Side-chain changes in a nanobody designed against a LytTR family regulator

The starting design was a 114-residue nanobody (VHH) for which modelling found no convincing placement on the target, a LytTR family transcriptional regulator from Plebeiobacterium sediminum. The target sequence may represent a single domain of that protein.

Target sequence: MLKIVSSNRQIEYPNLYREPVFISPSYRNGFLVNKKHKYFMLKVCDIAYFIFENKNTYAVSFDKTFYNMNKTLESIETELNPADFFRTSRNTIINKEAFDNFELYFNGKLVVKLQNNLSDNIVISRAKAAAFKCWLDK

Starting nanobody: QVQLVESGGGLVQAEGSLRLSCLVSGDIDNDYAMGWYRQAPGKQREFVARITTTGFPNYADSVRGRFTISKDNSKKTLYLQMGSLQPEDTAVYYCRLFWEDSYWGQGTQVTVSS

Structure prediction before any mutation:
């Protein structure tokens, strides 16, 4: 199987005055996850959101399956393409492709709904509201 | 280099049906998700349907029950079977592929007359 580096990959070229930086970091494409004693490669494109709850971090697929990640949301966030994923709160990262709509909420907050009832509504703080709207509009 | 080519659009009467196809070409593996999106003039692009790498479909509420997404990995082709079409389904329909990066087709026009 041959993977081609396409124009959509983030590549910093050329950087003539900074050696040896000619290849930008690749964002993660998948996670090795565990479900019922079996291990799977969960592709990032199939992940609708990540959530921390009940002392565990989960990836939640578009098919609504929960996978325990054994990683923090902070660690996960650093590995994901920020054009595609946004840290909505301390407890949640969402995929732009899972977004359905948002409504204005009291005190400058937003209430975000994901497609297909993938999650409960997500509240975005006043402090993050502008960044979230900007991220959506990209 | 990956390319997506949509086909199957056209003019159809309300309550009619169309089947859209999206051919994936290029040197990629079969481990990708795909989707259909649409954009009517003066409106923002909206999600229509998605199929995961494992074949699980998701639909926008506005098309659930009327549209069916499917993928044939051996032919590298994504399909959208559209039934019970209404004038509000009129739009340019875009195929999207999620592999390492995101790729879009050029779109195919669907026009539903009353």

All structures and outcomes described here were computational predictions, and none was measured at the bench. Residues are numbered sequentially along each chain, without an antibody numbering scheme. Changes always refer to the binder, and each candidate was built on, and compared with, the best design so far.

(1) The first candidate combined p.Asp27Ile in CDR1 with p.Tyr103Leu in CDR3 and was expected to be a weaker binder. Both changes introduced aliphatic side chains, replacing a charged group and an aromatic ring. Neither design had a reliable placement, so contacts could not explain the difference. The starting design was retained.

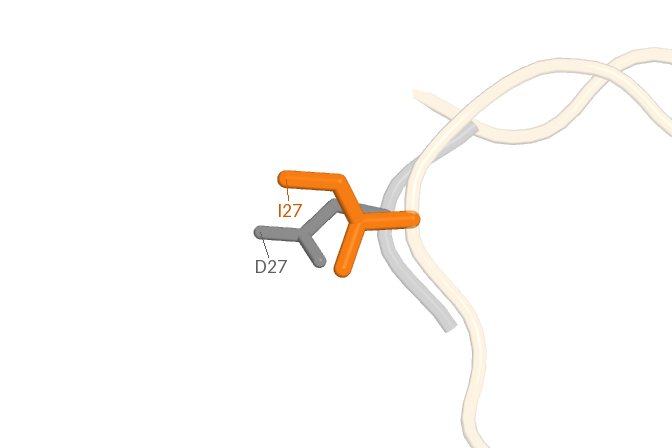
The binder change p.Asp27Ile, with the old side chain in gray and the new one in orange; target residues, blue in these close-ups, lie too far away to be drawn. Only one of the repeated predictions is pictured each time, with dashes for its possible hydrogen bonds; some don't hold up in repeat predictions, and the text doesn't count them.

(2) Pairing p.Ile28Val in CDR1 with p.Thr52Leu in CDR2 gave a large predicted gain. The nanobody now adopted a defined position, with Leu52 resting against target Asp46, in a helix, and Phe62, in a loop. Val28 made no consistent contact. Leucine's larger, nonpolar side chain plausibly suited the phenyl ring better than threonine had, although the two changes were not tested separately. Both were carried forward.

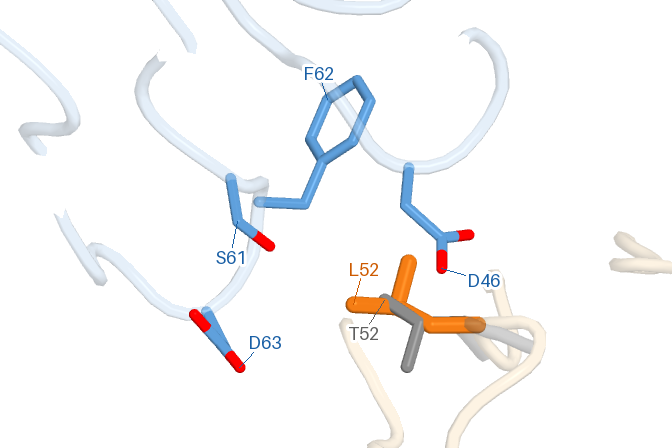
The change p.Thr52Leu with target Asp46, Ser61, Phe62 and Asp63.

(3) The CDR2 change p.Thr54Gln was expected to hurt considerably. Thr54 had only grazed target Asp46, yet with glutamine the complex could no longer be modelled with confidence. So light a contact did not account for the result, though a short, branched residue may have helped to shape the loop. Threonine stayed.

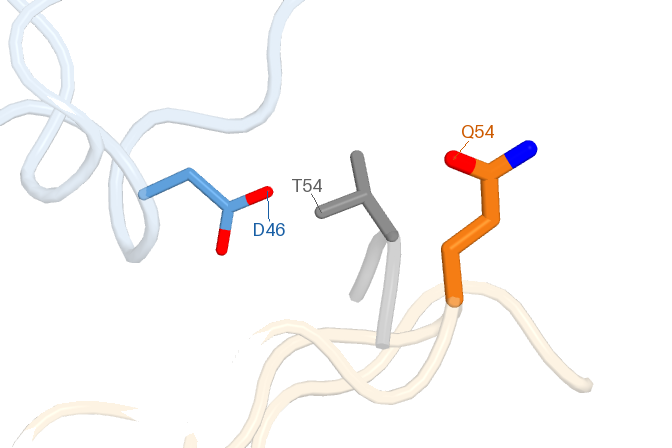
The change p.Thr54Gln beside target Asp46.

(4) With p.Leu52Pro in CDR2, the candidate was expected to be a much weaker binder. Leu52 had lain against target Asp46 and Phe62, whereas the proline variant found no dependable position. Proline has less reach and constrains the backbone, and either property could have disturbed the fit. The change was discarded.

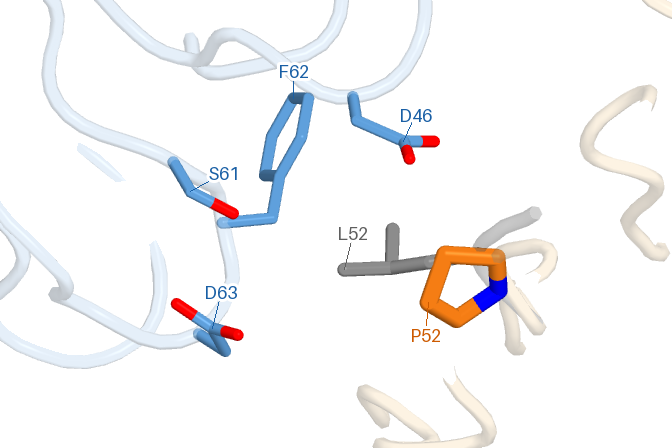
The change p.Leu52Pro with target Asp46, Ser61, Phe62 and Asp63.

(5) A large predicted loss followed p.Asp31Ser in CDR1 together with p.Leu52Thr in CDR2. Binder Asp31 had formed a salt bridge with Lys43, on a target strand, and Leu52 had covered Asp46 and Phe62. The pair removed both a negative charge and nonpolar surface, leaving the binding mode uncertain. Their separate effects were unknown, and neither was kept.

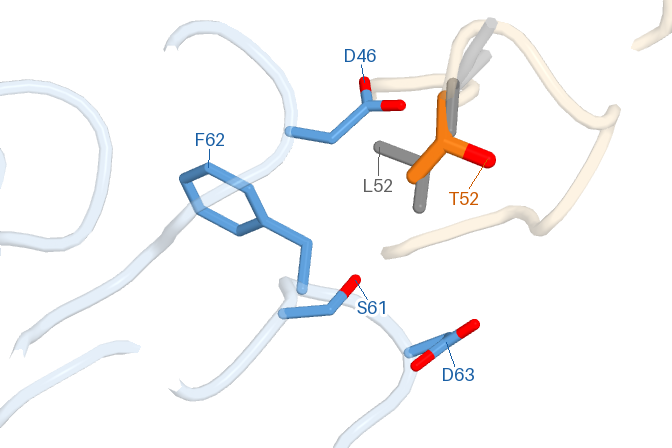
The change p.Leu52Thr near target Asp46, Ser61, Phe62 and Asp63.

(6) Two CDR2 changes, p.Leu52Thr and p.Phe56Tyr, were together expected to hurt severely. Leu52 and Phe56 had met neighbouring target loop residues, Phe62 and Asp63 respectively, and no credible arrangement remained after their replacement. The recurrence of threonine in a losing pair cast suspicion on position 52, without clearing the added tyrosine hydroxyl. The pair was rejected.

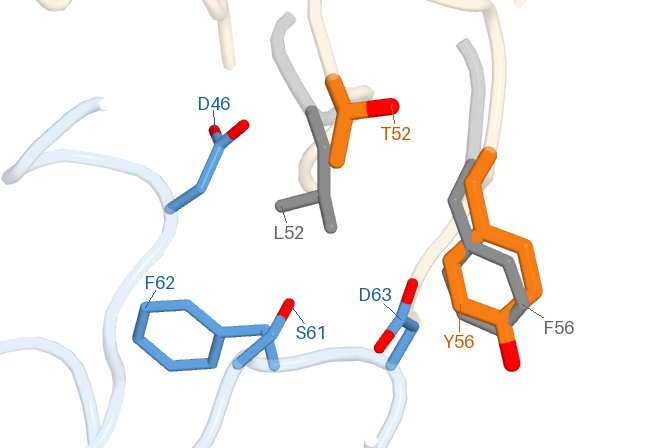
The changes p.Leu52Thr and p.Phe56Tyr with target Asp46, Ser61, Phe62 and Asp63.

(7) The candidate carrying p.Arg50His in CDR2 and p.Phe98Leu in CDR3 showed a large predicted loss. Arg50 had leaned on target Phe62 and engaged Glu97, in a helix, through a salt bridge and a hydrogen bond to its backbone. Binder Phe98 had also rested on Glu97. Histidine is shorter than arginine and mostly uncharged, while leucine lacks a flat ring, so either might have caused the resulting uncertainty in placement. Both were dropped.

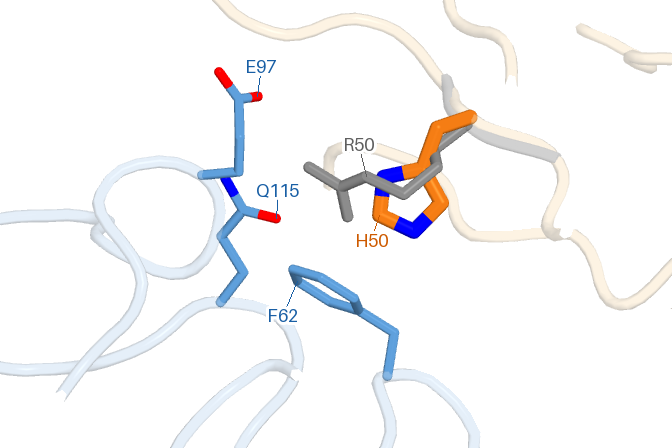
The change p.Arg50His with target Phe62, Glu97 and Gln115.

(8) On its own, p.Phe56Arg in CDR2 was expected to hurt. Arginine exchanged the ring's packing against target Asp63 for a salt bridge with it. Binder Leu52 gained contact with Asp63, as did binder Arg96 with target Glu97, but Arg50 lost its hydrogen bond to the Glu97 backbone. The new charge pair, perhaps costly to strip of water, apparently did not compensate for that bond and the ring. Phe56 was retained.

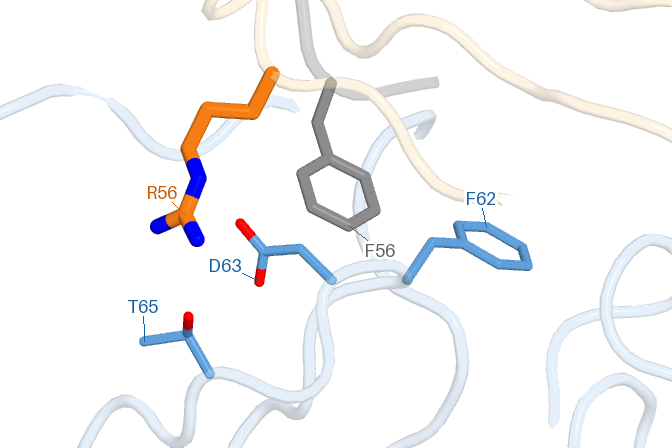
The change p.Phe56Arg with target Phe62, Asp63 and Thr65.

(9) Introducing p.Arg50Pro into CDR2 produced a large predicted loss. Proline could reproduce neither the polar bonds from arginine to target Glu97 nor its long contact with Phe62, and the nanobody had no clear position. This single change suggested that Arg50 mattered in itself, although backbone strain could also have contributed. It was not adopted.

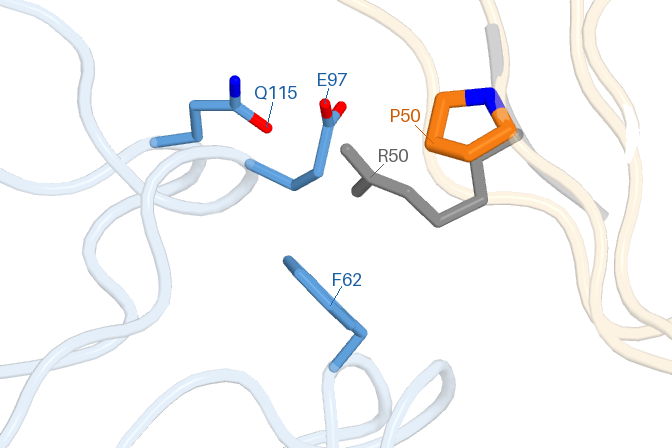
The change p.Arg50Pro near target Phe62, Glu97 and Gln115.

(10) The CDR1 change p.Ala33Pro was expected to yield a far weaker binder. Ala33 had brushed the target helix at Cys45 and Asp46, and the variant could not be placed reliably. With little direct contact to lose, the likelier explanation was crowding by the proline ring or distortion of the binder's backbone. Alanine remained.

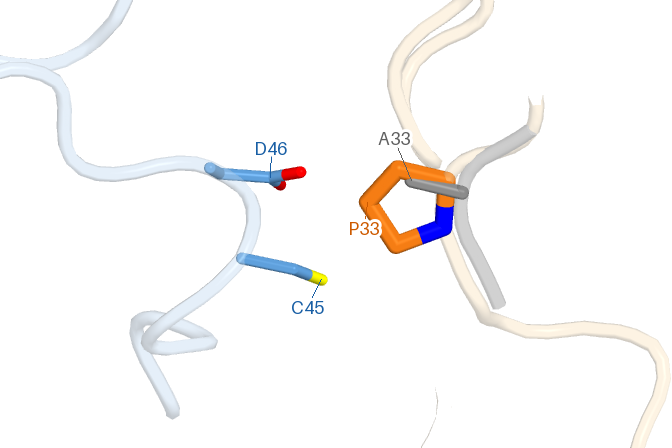
The change p.Ala33Pro beside target Cys45 and Asp46.

(11) Combining p.Leu52Tyr in CDR2 with p.Arg96Pro in CDR3 was expected to hurt greatly. Leu52 had fitted against target Asp46 and Phe62, and Arg96 had formed a salt bridge with Glu97. No trustworthy complex emerged with the new residues. Tyrosine may have been too bulky, but proline also removed a charge and restricted the base of CDR3, so the cause was unresolved. Neither change was kept.

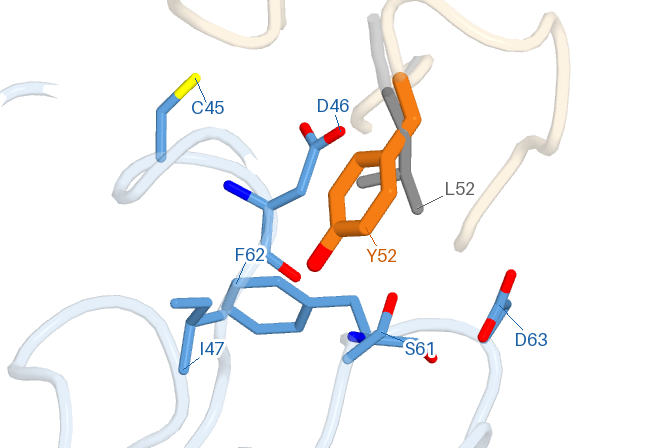
The change p.Leu52Tyr among target Cys45, Asp46, Ile47, Ser61, Phe62 and Asp63.

(12) For p.Thr53Gln in CDR2, the outcome was a large predicted loss. Thr53 had sat against target Lys43 and Asp46, hydrogen bonding to Asp46 through both its backbone and its side chain. Glutamine can also donate hydrogen bonds, but its polar group lies farther from the backbone. The variant's failure to settle on the target suggested that the short reach of threonine mattered, and Thr53 was preserved.

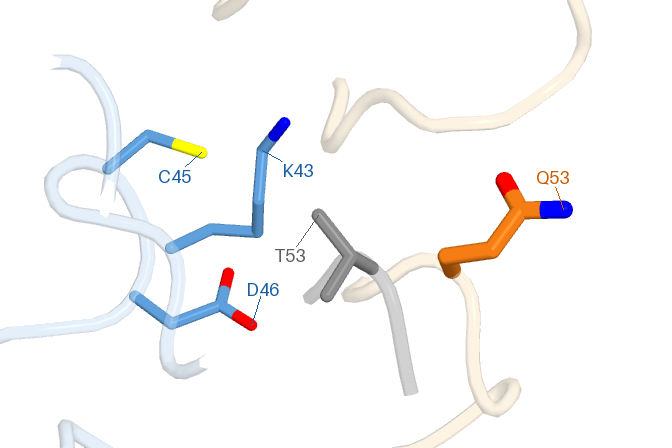
The change p.Thr53Gln with target Lys43, Cys45 and Asp46.

(13) The CDR2 change p.Tyr59His was expected to help. Tyr59 had made only glancing contact with Asn116, in a target loop. The backbone of His59 now formed a hydrogen bond with that residue, as did neighbouring binder Asn58. Since the imidazole ring supplied neither bond, its effect was probably indirect, perhaps allowing this segment to sit more favourably. This candidate became the best design so far.

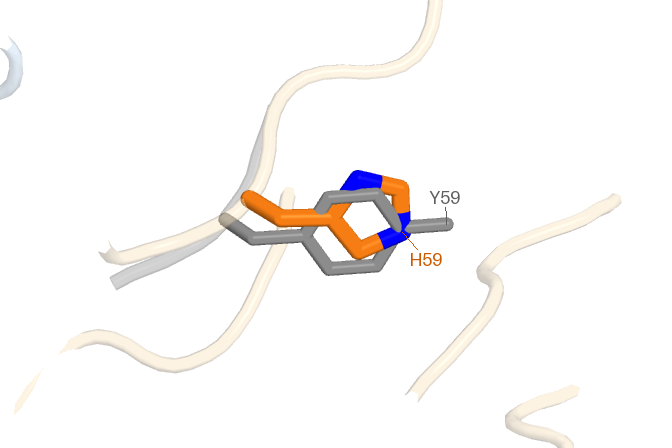
The change p.Tyr59His, with no target residue near enough to be drawn.

(14) The adjacent CDR3 changes p.Asp101Asn and p.Ser102Thr brought a predicted loss. One removed a negative charge and the other added a branching methyl group. Neither position touched the target consistently before or afterwards, so the contacts offered no explanation. The pair was set aside.

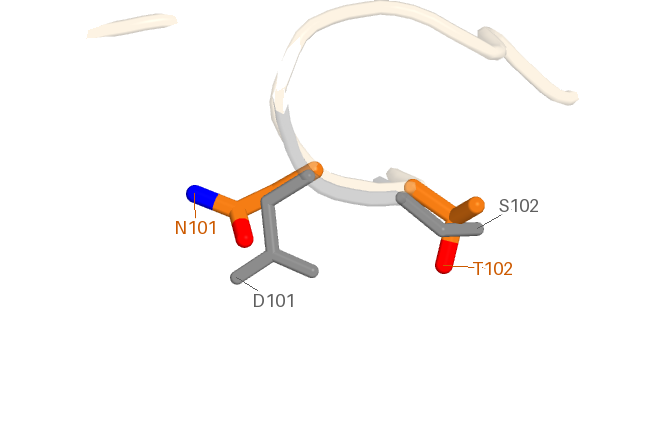
The changes p.Asp101Asn and p.Ser102Thr, with no target residue in drawing range.

(15) The CDR2 pair p.Leu52Thr and p.Phe56Tyr, now applied to the design containing His59, was expected to give a much weaker binder. In that design Leu52 reached target Asp46, Phe62 and Asp63, and Phe56 lay against Asp63. The variant again lacked a convincing placement, suggesting that the bonds to Asn116 could not make up for disturbing this patch. Leu52 and Phe56 stayed.

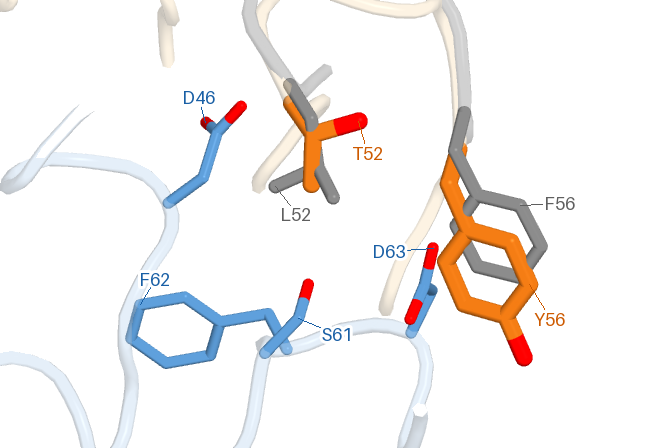
The changes p.Leu52Thr and p.Phe56Tyr near target Asp46, Ser61, Phe62 and Asp63.

(16) With p.Asp31Ser in CDR1 and p.Asp101Asn in CDR3, the candidate was expected to be a stronger binder. Ser31 only skimmed target Lys43, giving up the salt bridge made by aspartate, while position 101 remained without lasting contact. These contacts did not explain the gain, although removing negative charge might have suited a site containing several acidic residues. Neither change could be credited alone, and both were carried forward. The tolerance of Ser31 here also pointed to p.Leu52Thr as the likelier source of the loss in candidate 5.

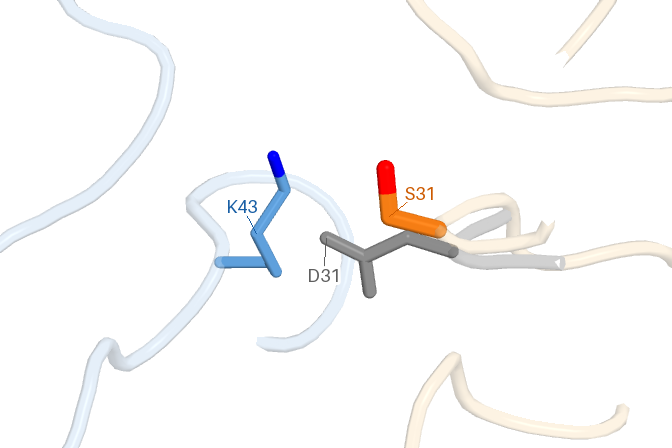
The change p.Asp31Ser beside target Lys43.

(17) In CDR3, p.Phe98Ile was expected to hurt. Phe98 had spanned target Cys45 and Glu97, whereas isoleucine reached only Glu97, and binder Arg50 lost its salt bridge to that glutamate. The broad aromatic ring therefore seemed both to fill space and to support the nearby charge pair better than a branched aliphatic group. Phenylalanine was kept.

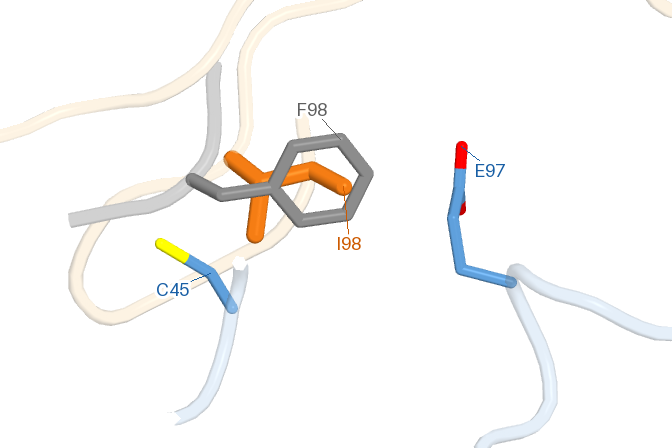
The change p.Phe98Ile with target Cys45 and Glu97.

(18) The CDR2 change p.Arg50Ser led to a large predicted loss. Arg50 had by then added a hydrogen bond to target Gln115 to its contacts with Phe62 and Glu97. With serine, which is short and neutral, the binding mode became indeterminate. Because serine imposes none of proline's backbone restrictions, the result strengthened the inference that arginine's length and charge were needed. The change was rejected.

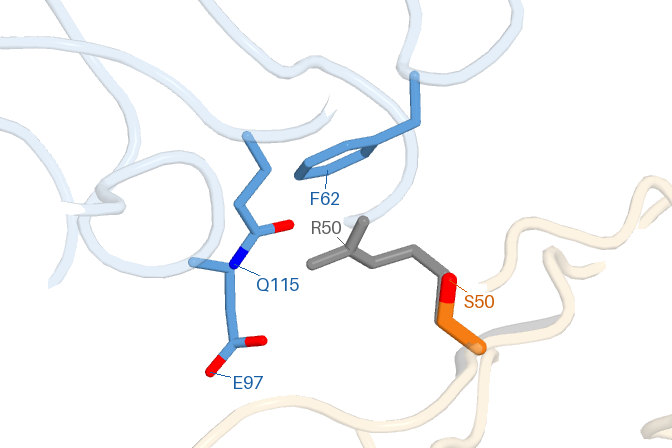
The change p.Arg50Ser with target Phe62, Glu97 and Gln115.

The best design overall was candidate 16, which carried p.Ile28Val, p.Asp31Ser, p.Thr52Leu, p.Tyr59His and p.Asp101Asn. It was expected to be a far stronger binder than the starting design, and its interface was modelled with confidence.

Final nanobody: QVQLVESGGGLVQAEGSLRLSCLVSGDVDNSYAMGWYRQAPGKQREFVARILTTGFPNHADSVRGRFTISKDNSKKTLYLQMGSLQPEDTAVYYCRLFWENSYWGQGTQVTVSS

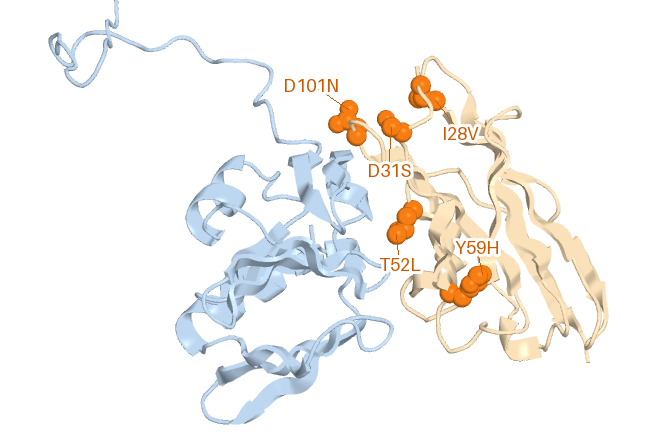
The whole final complex, with the target in pale blue, the binder in pale orange and the side chains that differ from the start as orange spheres.

Taken together, the predictions favoured a binder that surrounded target Glu97 with positive and aromatic side chains. Binder Arg50 and Arg96 formed salt bridges with it, framework Tyr37 added packing and a hydrogen bond, and Phe98 covered it along with Cys45. Arg50 also reached target Phe62 and Gln115, the latter contacted by framework Phe47 as well, although neither framework residue was varied. Elsewhere in CDR2, the models preferred a medium-sized nonpolar leucine at 52 against target Asp46 and Phe62, a short hydrogen-bonding threonine at 53 against Lys43 and Asp46, and phenylalanine at 56 against Asp63. Histidine was preferred to tyrosine at 59, where the binder's backbone met target Asn116.

The predictions argued against shortening or neutralising Arg50, replacing Leu52, lengthening Thr53 or Thr54 to glutamine, giving up the ring of Phe98, and placing proline at 33, 50 or 52. They also gave no general reward for salt bridges: the one gained with target Asp63 came with a predicted loss, and the one with Lys43 was surrendered in a predicted gain. The charge pairing they favoured was at Glu97, supported by close aromatic packing.